Interviewer: Which surface of alpha-lytic protease from Lysobacter enzymogenes does this 79-residue minibinder cover?

The target sequence is: ANIVGGIEYSINNASLCSVGFSVTRGATKGFVTAGHCGTVNATARIGGAVVGTFAARVFPGNDRAWVSLTSAQTLLPRVANGSSFVTVRGSTEAAVGAAVCRSGRTTGYQCGTITAKNVTANYAEGAVRGLTQGNACMGRGDSGGSWITSAGQAQGVMSGGNVQSNGNNCGIPASQRSSLFERLQPILSQYGLSLVTG

The starting binder is: MKEFRPLKVSAEEKEEIERKFREIHRRYPDAEMLLIFRDNEDGTYTLRNAQASTPENQEELRKLLAKYGGTLPEFKLEF

Backbone model:
């Protein structure tokens, strides 16, 4: 499969999440995603085909994981934006107030601004700390998907947000949205990963 | 939407709110609940959002936040 941020993958033929970013660990291909998406050794599939397994994750506390991929996969420095792409250029962190977009399998490509840093989300499973908050909308299944700036600077992977009864927060005003991502830089450093850039 | 001041709490108050939030969530395991604080990096925390997906756990969360002077924003989940 072509590995592109924001595309759908399944975990153990059951739950669905979104690819964050293409990465490498030495010769091993992978992608980063959310930790709540799967436990270690869970099987990832794209288009029904096995692409790899969860190599490591932390959830709760943090919300991060990477999936090691079989050698047959093609890593692309891209995040899906409908039928187009955003090229991944690096991982320089943007400030509060910066424009940021996110990509995922449920709500597609959605944009807004970063509104707070260093937030704690208290999920059913426990607290996740150190998240960045933005007001781009999201929905269930966008989990693990790319957050990226207009300059192509990868920011993190979708953790969660204040979904409403319809499964997303796209129907409420931006000022009421809390869409939360796990910062990318600590994921890369913890697991010794290199971001694939174009 | 009513104008209100953001709820700001100490670390001790945040931990107590989080503990009681988890107690509420255990009583409503099928509901979606969310509690978001910003770490102000000075020993205080600001409530960024709080949400509960059923009338019952909304009322519980409202009561919890009210003890500290906070309010629960209106939710459209009443549909």
């Amino acid at each position: 499969a072509n590995i592109v941020g924001g595309i759908e993958y399944s975990i153990n033929n059951a739950s669905l999440c979104s690819v964050g970013f293409s990465v490498t660990r030495g010769a091993t291909k992978g992608f980063v995603t959310a930790g709540h998406c799967g436990t270690v050794n869970a099987t990832a599939r794209i288009g029904g085909a096995v692409v790899g397994t969860f190599a490591a994750r932390v959830f709760p506390g943090n919300d991060r994981a990477w999936v090691s991929l079989t050698s047959a996969q093609t890593l692309l420095p891209r995040v899906a934006n409908g039928s187009s792409f955003v090229t991944v250029r690096g991982s320089t962190e943007a400030a509060v107030g910066a424009a940021v977009c996110r990509s995922g399998r449920t709500t597609g490509y959605q944009c807004g601004t970063i509104t707070a840093k260093n937030v704690t989300a208290n999920y059913a499973e426990g607290a996740v700390r150190g998240l960045t908050q933005g007001n781009a909308c999201m929905g269930r299944g966008d989990s693990g998907g790319s957050w990226i700036t207009s300059a192509g600077q990868a920011q993190g992977v979708m953790s969660g947000g204040n979904v409403q009864s319809n499964g997303n927060n796209c129907g409420i005003p931006a000022s009421q949205r809390s869409s939360l991502f796990e910062r990318l830089q600590p994921i890369l450093s913890q697991y010794g990963l290199s971001l694939v850039t174009g | 939407m009513k104008e209100f001041r953001p709820l700001k709490v100490s670390a001790e108050e945040k931990e107590e709110i989080e503990r009681k939030f988890r107690e509420i969530h255990r009583r409503y395991p099928d509901a979606e609940m969310l509690l978001i604080f910003r770490d102000n990096e000075d020993g205080t925390y600001t409530l960024r959002n709080a949400q509960a997906s059923t009338p019952e756990n909304q009322e519980e969360l409202r009561k919890l936040l009210a003890k500290y002077g906070g309010t629960l924003p209106e939710f459209k989940l009443e549909f």

Designer: The site is a patch of beta strands and neighbouring loops, mixing asparagines and glutamines with some hydrophobic side chains. All the structures and binding outcomes we discuss are computed, and none is measured. The starting design has no reliable placement on the target. Residues I mention with numbers above 100 belong to the target, and the rest to the binder.

Interviewer: Call the best design so far the parent. What do E18Y and N49Q do together?

Designer: This mutant comes out behind in the prediction. It puts an aromatic ring in the binder's first helix and a longer amide in its third strand. Neither it nor the parent docks convincingly, so contacts cannot explain the result.

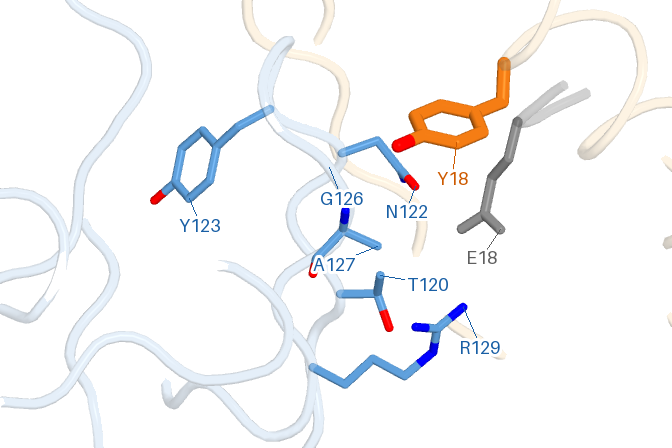
E18Y near target Asn122, Tyr123 and Arg129, with the old side chain gray, the new one orange and target residues blue. In every panel, a dashed line is a polar contact in that particular model; the text goes by what most predictions agree on, which may be fewer bonds.

Interviewer: And Q51S?

Designer: It also comes out behind in the prediction. Serine shortens a polar side chain on the third strand, but the binder's placement remains too uncertain to say what is lost. The starting design stays the parent.

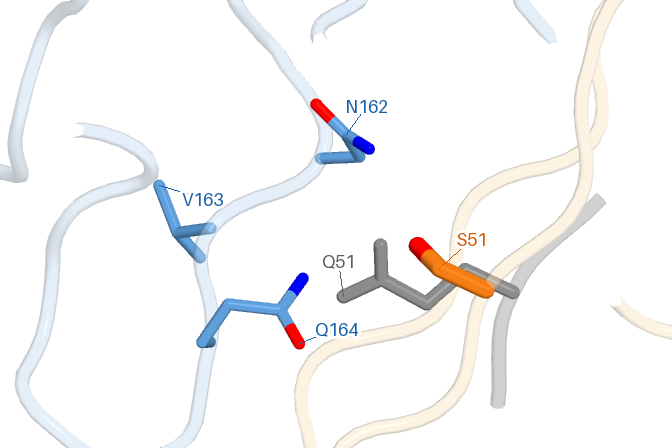
Q51S with target Asn162, Val163 and Gln164.

Interviewer: What happens with R22F?

Designer: In the prediction it comes out far ahead, and it becomes the parent. The binder now has a defined pose, with Phe22 on the first helix lying against target Asn122, Ala124 and Gly126. Alanine and glycine leave backbone exposed, and a flat ring plausibly covers that surface better than a flexible, charged arginine.

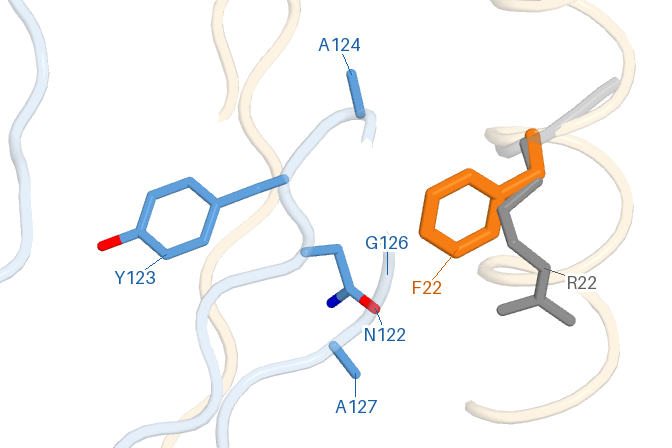
R22F beside target Asn122, Ala124 and Gly126.

Interviewer: How does R48L fare?

Designer: It comes out far ahead in the prediction and is carried forward. On the third strand, Arg48 hydrogen-bonds to target Gln133, whereas Leu48 rests against Val119. Leucine is a natural partner for valine, though the benefit could also come from removing an arginine that is costly to hold at an interface.

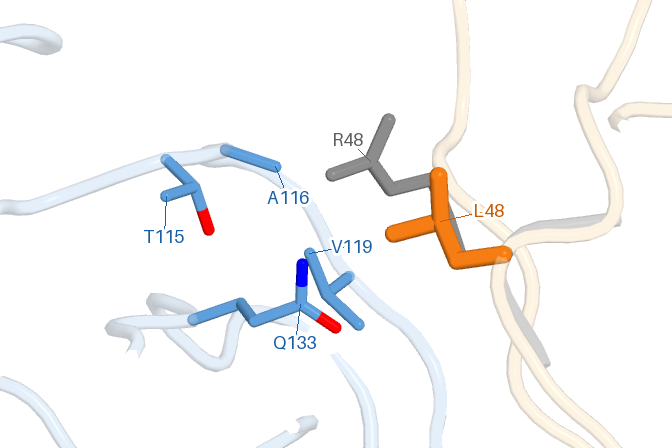
R48L with target Val119 and Gln133.

Interviewer: What about F37L?

Designer: The prediction puts it level with the parent, so Phe37 stays. This second-strand residue pairs its backbone with that of target Thr120, whichever side chain it carries. Leucine adds some contact with Thr120, to no net advantage.

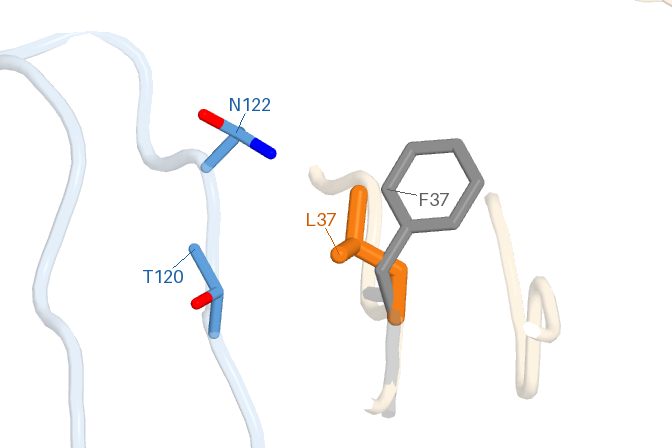
F37L near target Thr120 and Asn122.

Interviewer: And F21Q, in the first helix?

Designer: That substitution comes out behind in the prediction and is dropped. Phe21 lies against target Asn122, while glutamine hydrogen-bonds to its side chain and backbone. Meanwhile, binder Glu18 and Phe22 lose their packing against Asn122, and Phe22 also leaves Gly126. I infer that the new bonds do not repay the looser fit of the helix.

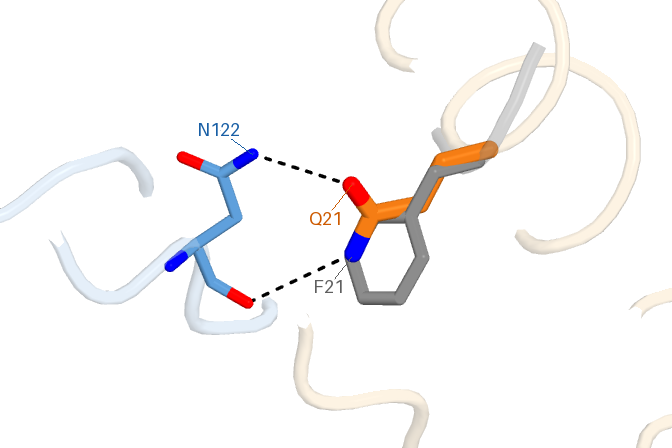
F21Q beside target Asn122.

Interviewer: What does F79P do at the binder's C-terminus?

Designer: It comes out even in the prediction and is not kept. Phe79 touches target Gln164 and Ser165, and proline makes no lasting contact. Binder Phe75 picks up contact with Gln164, so the tail may have interchangeable ways of resting there.

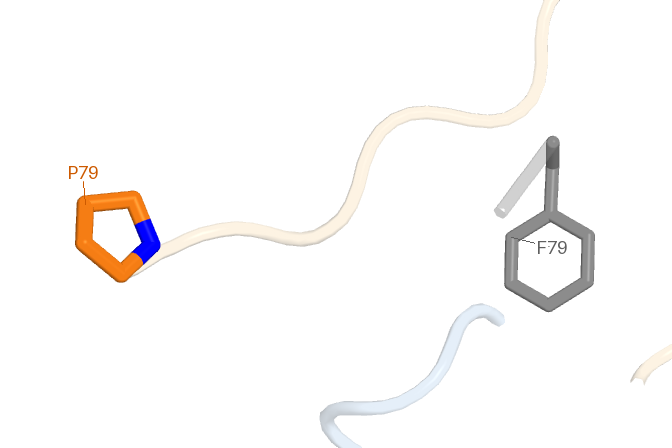
F79P, with the old binder laid onto the new pose and no target residue close enough to draw.

Interviewer: How about Q51L?

Designer: Level again in the prediction, so Gln51 remains. Glutamine sits against target Asn162 and hydrogen-bonds to Gln164 and the backbone of Val163. Leucine keeps only the Asn162 contact, while binder Phe75 and Leu77 settle against Gln164. Either those bonds add little or the new packing compensates.

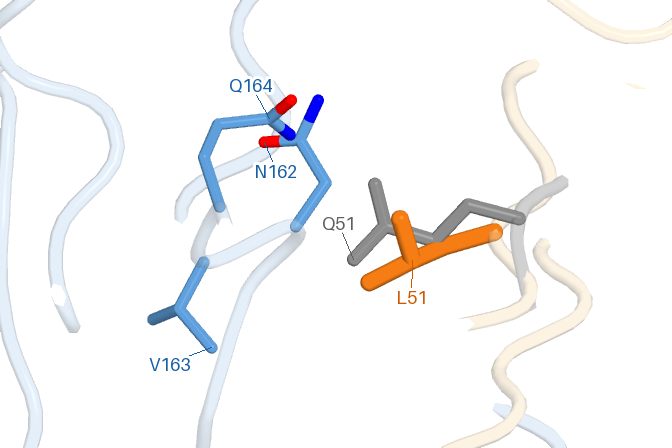
Q51L with target Asn162, Val163 and Gln164.

Interviewer: What if L35A and F37L are combined?

Designer: The pair ties with the parent in the prediction, and neither is adopted. Both second-strand positions keep their backbone pairing, 35 with target Asn122 and 37 with Thr120. Alanine gives up leucine's packing and an additional backbone hydrogen bond to Asn122, and binder Leu48 leaves Val119. Since F37L alone is also level, the bulk of Leu35 seems dispensable.

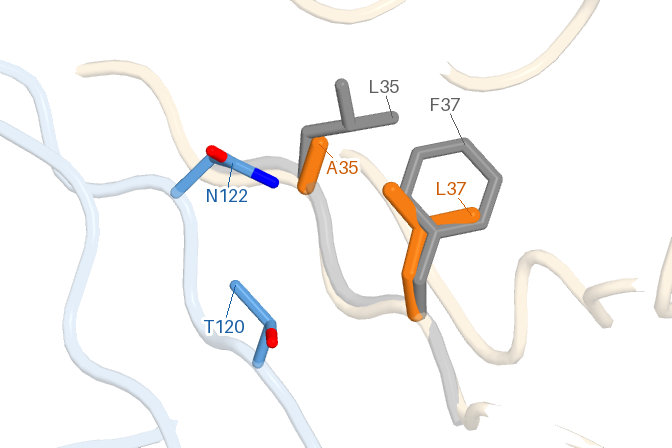
L35A and F37L alongside target Thr120 and Asn122.

Interviewer: And L35T with F75S?

Designer: This mutant comes out ahead in the prediction and is the new parent. Thr35 retains the backbone pairing with target Asn122 and offers it a side-chain hydrogen bond in place of leucine's packing. Threonine also suits beta strands. Loop position 75 has no persistent target contact before or after. Thr35 is the likelier cause, but this comparison cannot separate the two. Some packing disappears, including Leu48 against Val119, so that contact appears not to be essential.

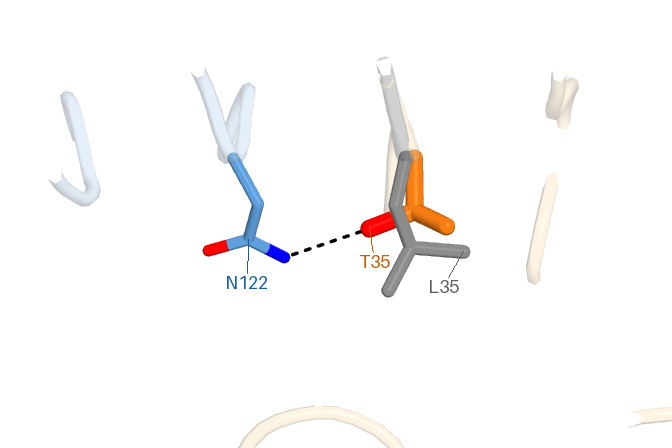
L35T beside target Asn122.

Interviewer: What do T35A and I36V do together?

Designer: They come out behind in the prediction, and the parent stands. Ala35 still pairs with the backbone of target Asn122 but has no hydroxyl to offer. Val36 touches target Leu180, as Ile36 does. The missing side-chain bond is a plausible cause, although the smaller valine could contribute.

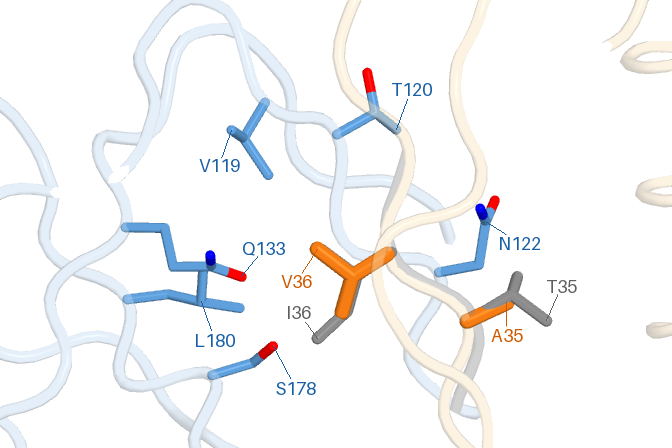
T35A and I36V with target Thr120, Asn122 and Leu180.

Interviewer: How does E78Y compare?

Designer: It comes out level in the prediction and is left aside. In the binder's tail, glutamate and tyrosine both merely graze target Ser165, so the ring apparently finds little to cover.

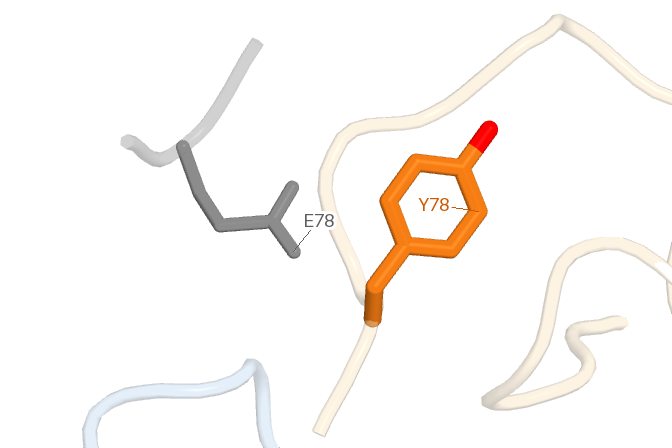
E78Y, with the old binder overlaid on the new pose and no target residue near enough to show.

Interviewer: And E78K?

Designer: The prediction has it level too, so Glu78 stays. Lysine loses even the glancing contact with target Ser165. With acidic, aromatic and basic residues faring alike, this position probably contributes little.

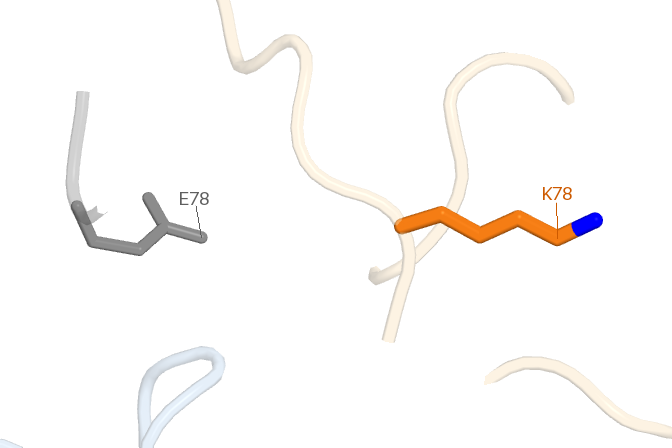
E78K, with the old binder superimposed on the new pose and no target residue within drawing range.

Interviewer: What about E41Y?

Designer: It comes out neither ahead nor behind in the prediction, leaving the parent unchanged. In this binder loop, glutamate hydrogen-bonds to target Asn118. Tyrosine leans against Asn118 instead, and binder Asp39 gains a hydrogen bond to it, which may make an even exchange.

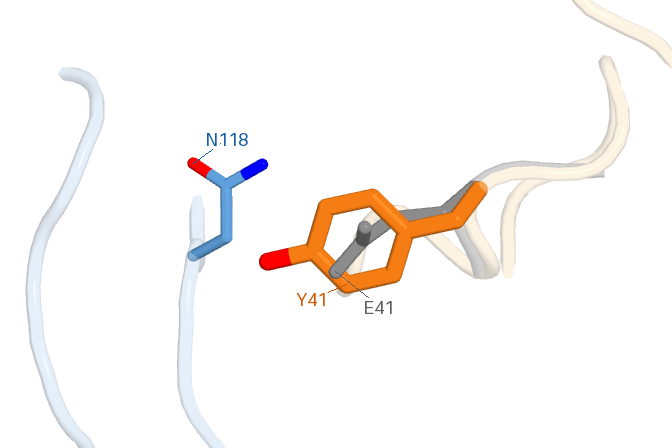
E41Y next to target Asn118.

Interviewer: What happens with L34Q?

Designer: It comes out far behind in the prediction and is discarded. Leu34, on the second strand, nestles against target Tyr123 and Asn162. Glutamine replaces that packing with a hydrogen bond to the backbone of Gly161, and binder Asn49 loses its bonds to Gln176 and Ser178. This spot seems to need a nonpolar side chain against the tyrosine, with an amide unsettling the neighbouring strand's contacts as well.

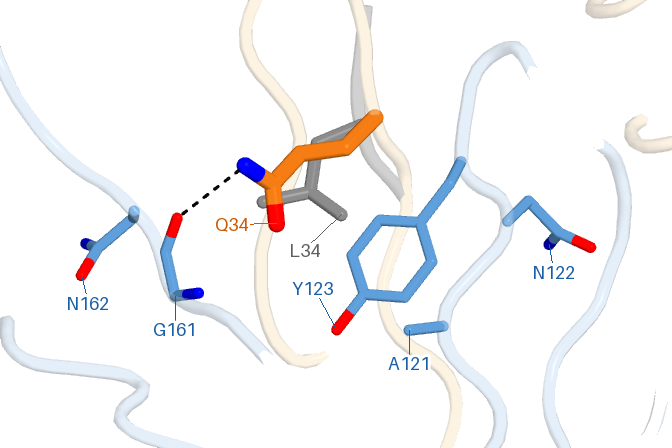
L34Q among target Tyr123, Gly161 and Asn162.

Interviewer: And T35L on its own?

Designer: Restoring leucine comes out behind in the prediction, so Thr35 stays. Packing against target Asn122 returns, as does Leu48 against Val119, but threonine's side-chain hydrogen bond goes. Because Ser75 is still present, this mutant isolates the benefit of threonine. Its hydroxyl is a likely reason, since leucine and alanine both lack one.

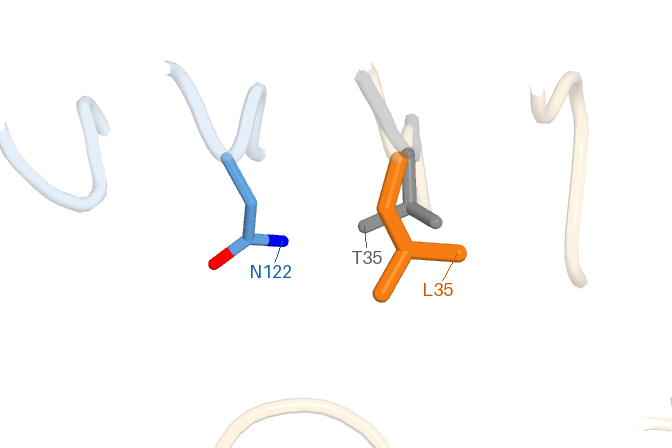
T35L beside target Asn122.

Interviewer: How does N49S fare?

Designer: In the prediction it comes out behind, and Asn49 is retained. Asparagine hydrogen-bonds to target Ser178 and the backbone of Gln176, whereas serine only brushes Asn162 and Ser178. Serine is probably too short to bridge those partners, and new backbone bonds from binder Phe79 to Ser165 do not appear to make up for it.

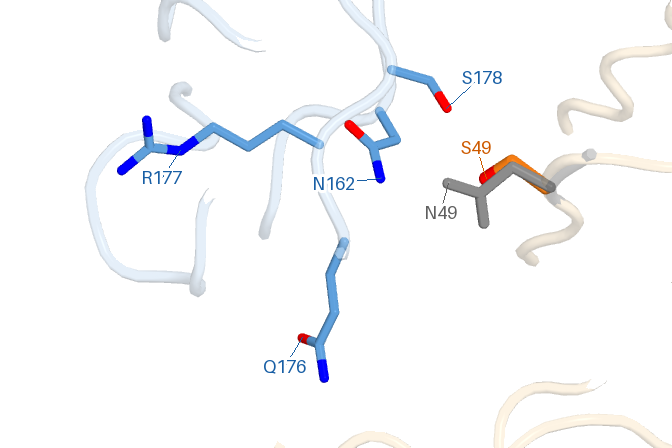
N49S with target Asn162, Gln176 and Ser178.

Interviewer: And I36V by itself?

Designer: It comes out level in the prediction, so Ile36 remains. Both branched side chains reach target Leu180. That points to T35A as the likely liability in the earlier T35A and I36V mutant.

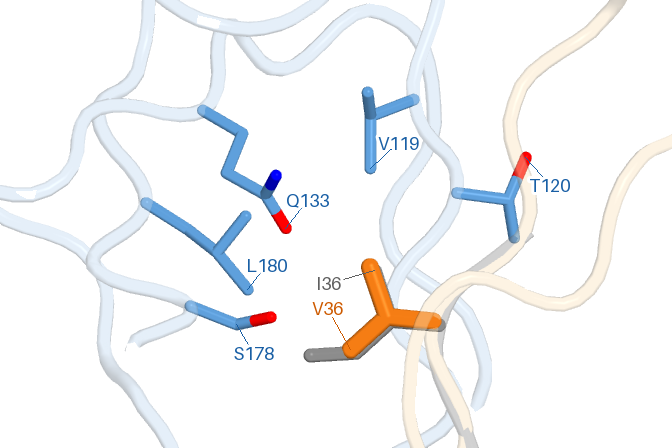
I36V near target Val119, Ser178 and Leu180.

Interviewer: Which design is best overall?

Designer: The one carrying R22F, L35T, R48L and F75S. It comes out far ahead of the start in the prediction, with a confidently modelled interface.

Its sequence is: MKEFRPLKVSAEEKEEIERKFFEIHRRYPDAEMLTIFRDNEDGTYTLLNAQASTPENQEELRKLLAKYGGTLPESKLEF

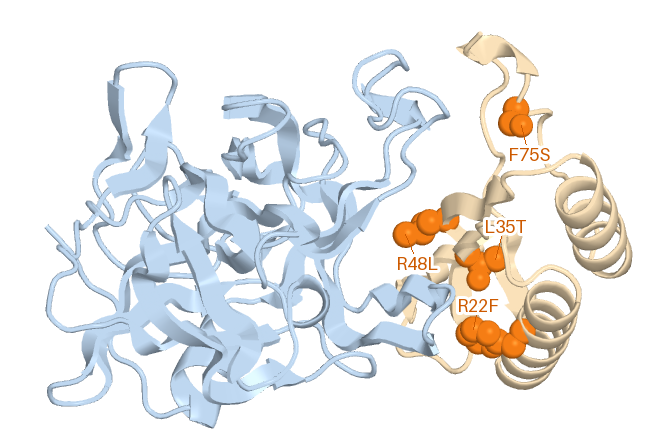
The whole final complex, with the target pale blue, the binder pale orange and side chains that differ from the start as orange spheres.

Interviewer: So what does this target want from a binder?

Designer: The predictions favor a strand that pairs with the target's backbone, here through binder Thr35, Phe37 and Asp39 opposite Asn122, Thr120 and Asn118. Along it, they favor nonpolar leucine at 34 against Tyr123 and Asn162, threonine at 35 to hydrogen-bond with Asn122, and isoleucine or valine at 36 against Leu180. Position 37 accepts phenylalanine or leucine.

On the helix, they favor phenylalanines at 21 and 22, together covering target Asn122 and Gly126. On the third strand, they prefer leucine to arginine at 48, although the final contacts do not explain why, and asparagine at 49 to reach Gln176 and Ser178. Position 51 takes glutamine or leucine against Asn162. Binder Glu32 also forms a modelled salt bridge with target Arg140, though no mutant tests it.

They argue against glutamine at 21 or 34, arginine at 22, losing the hydroxyl at 35 and shortening Asn49, while the substitutions at 41, 78 and 79 make little difference. A new hydrogen bond is favored where it reinforces the strand pairing at 35, but not where it costs the packing of Phe21 or Leu34.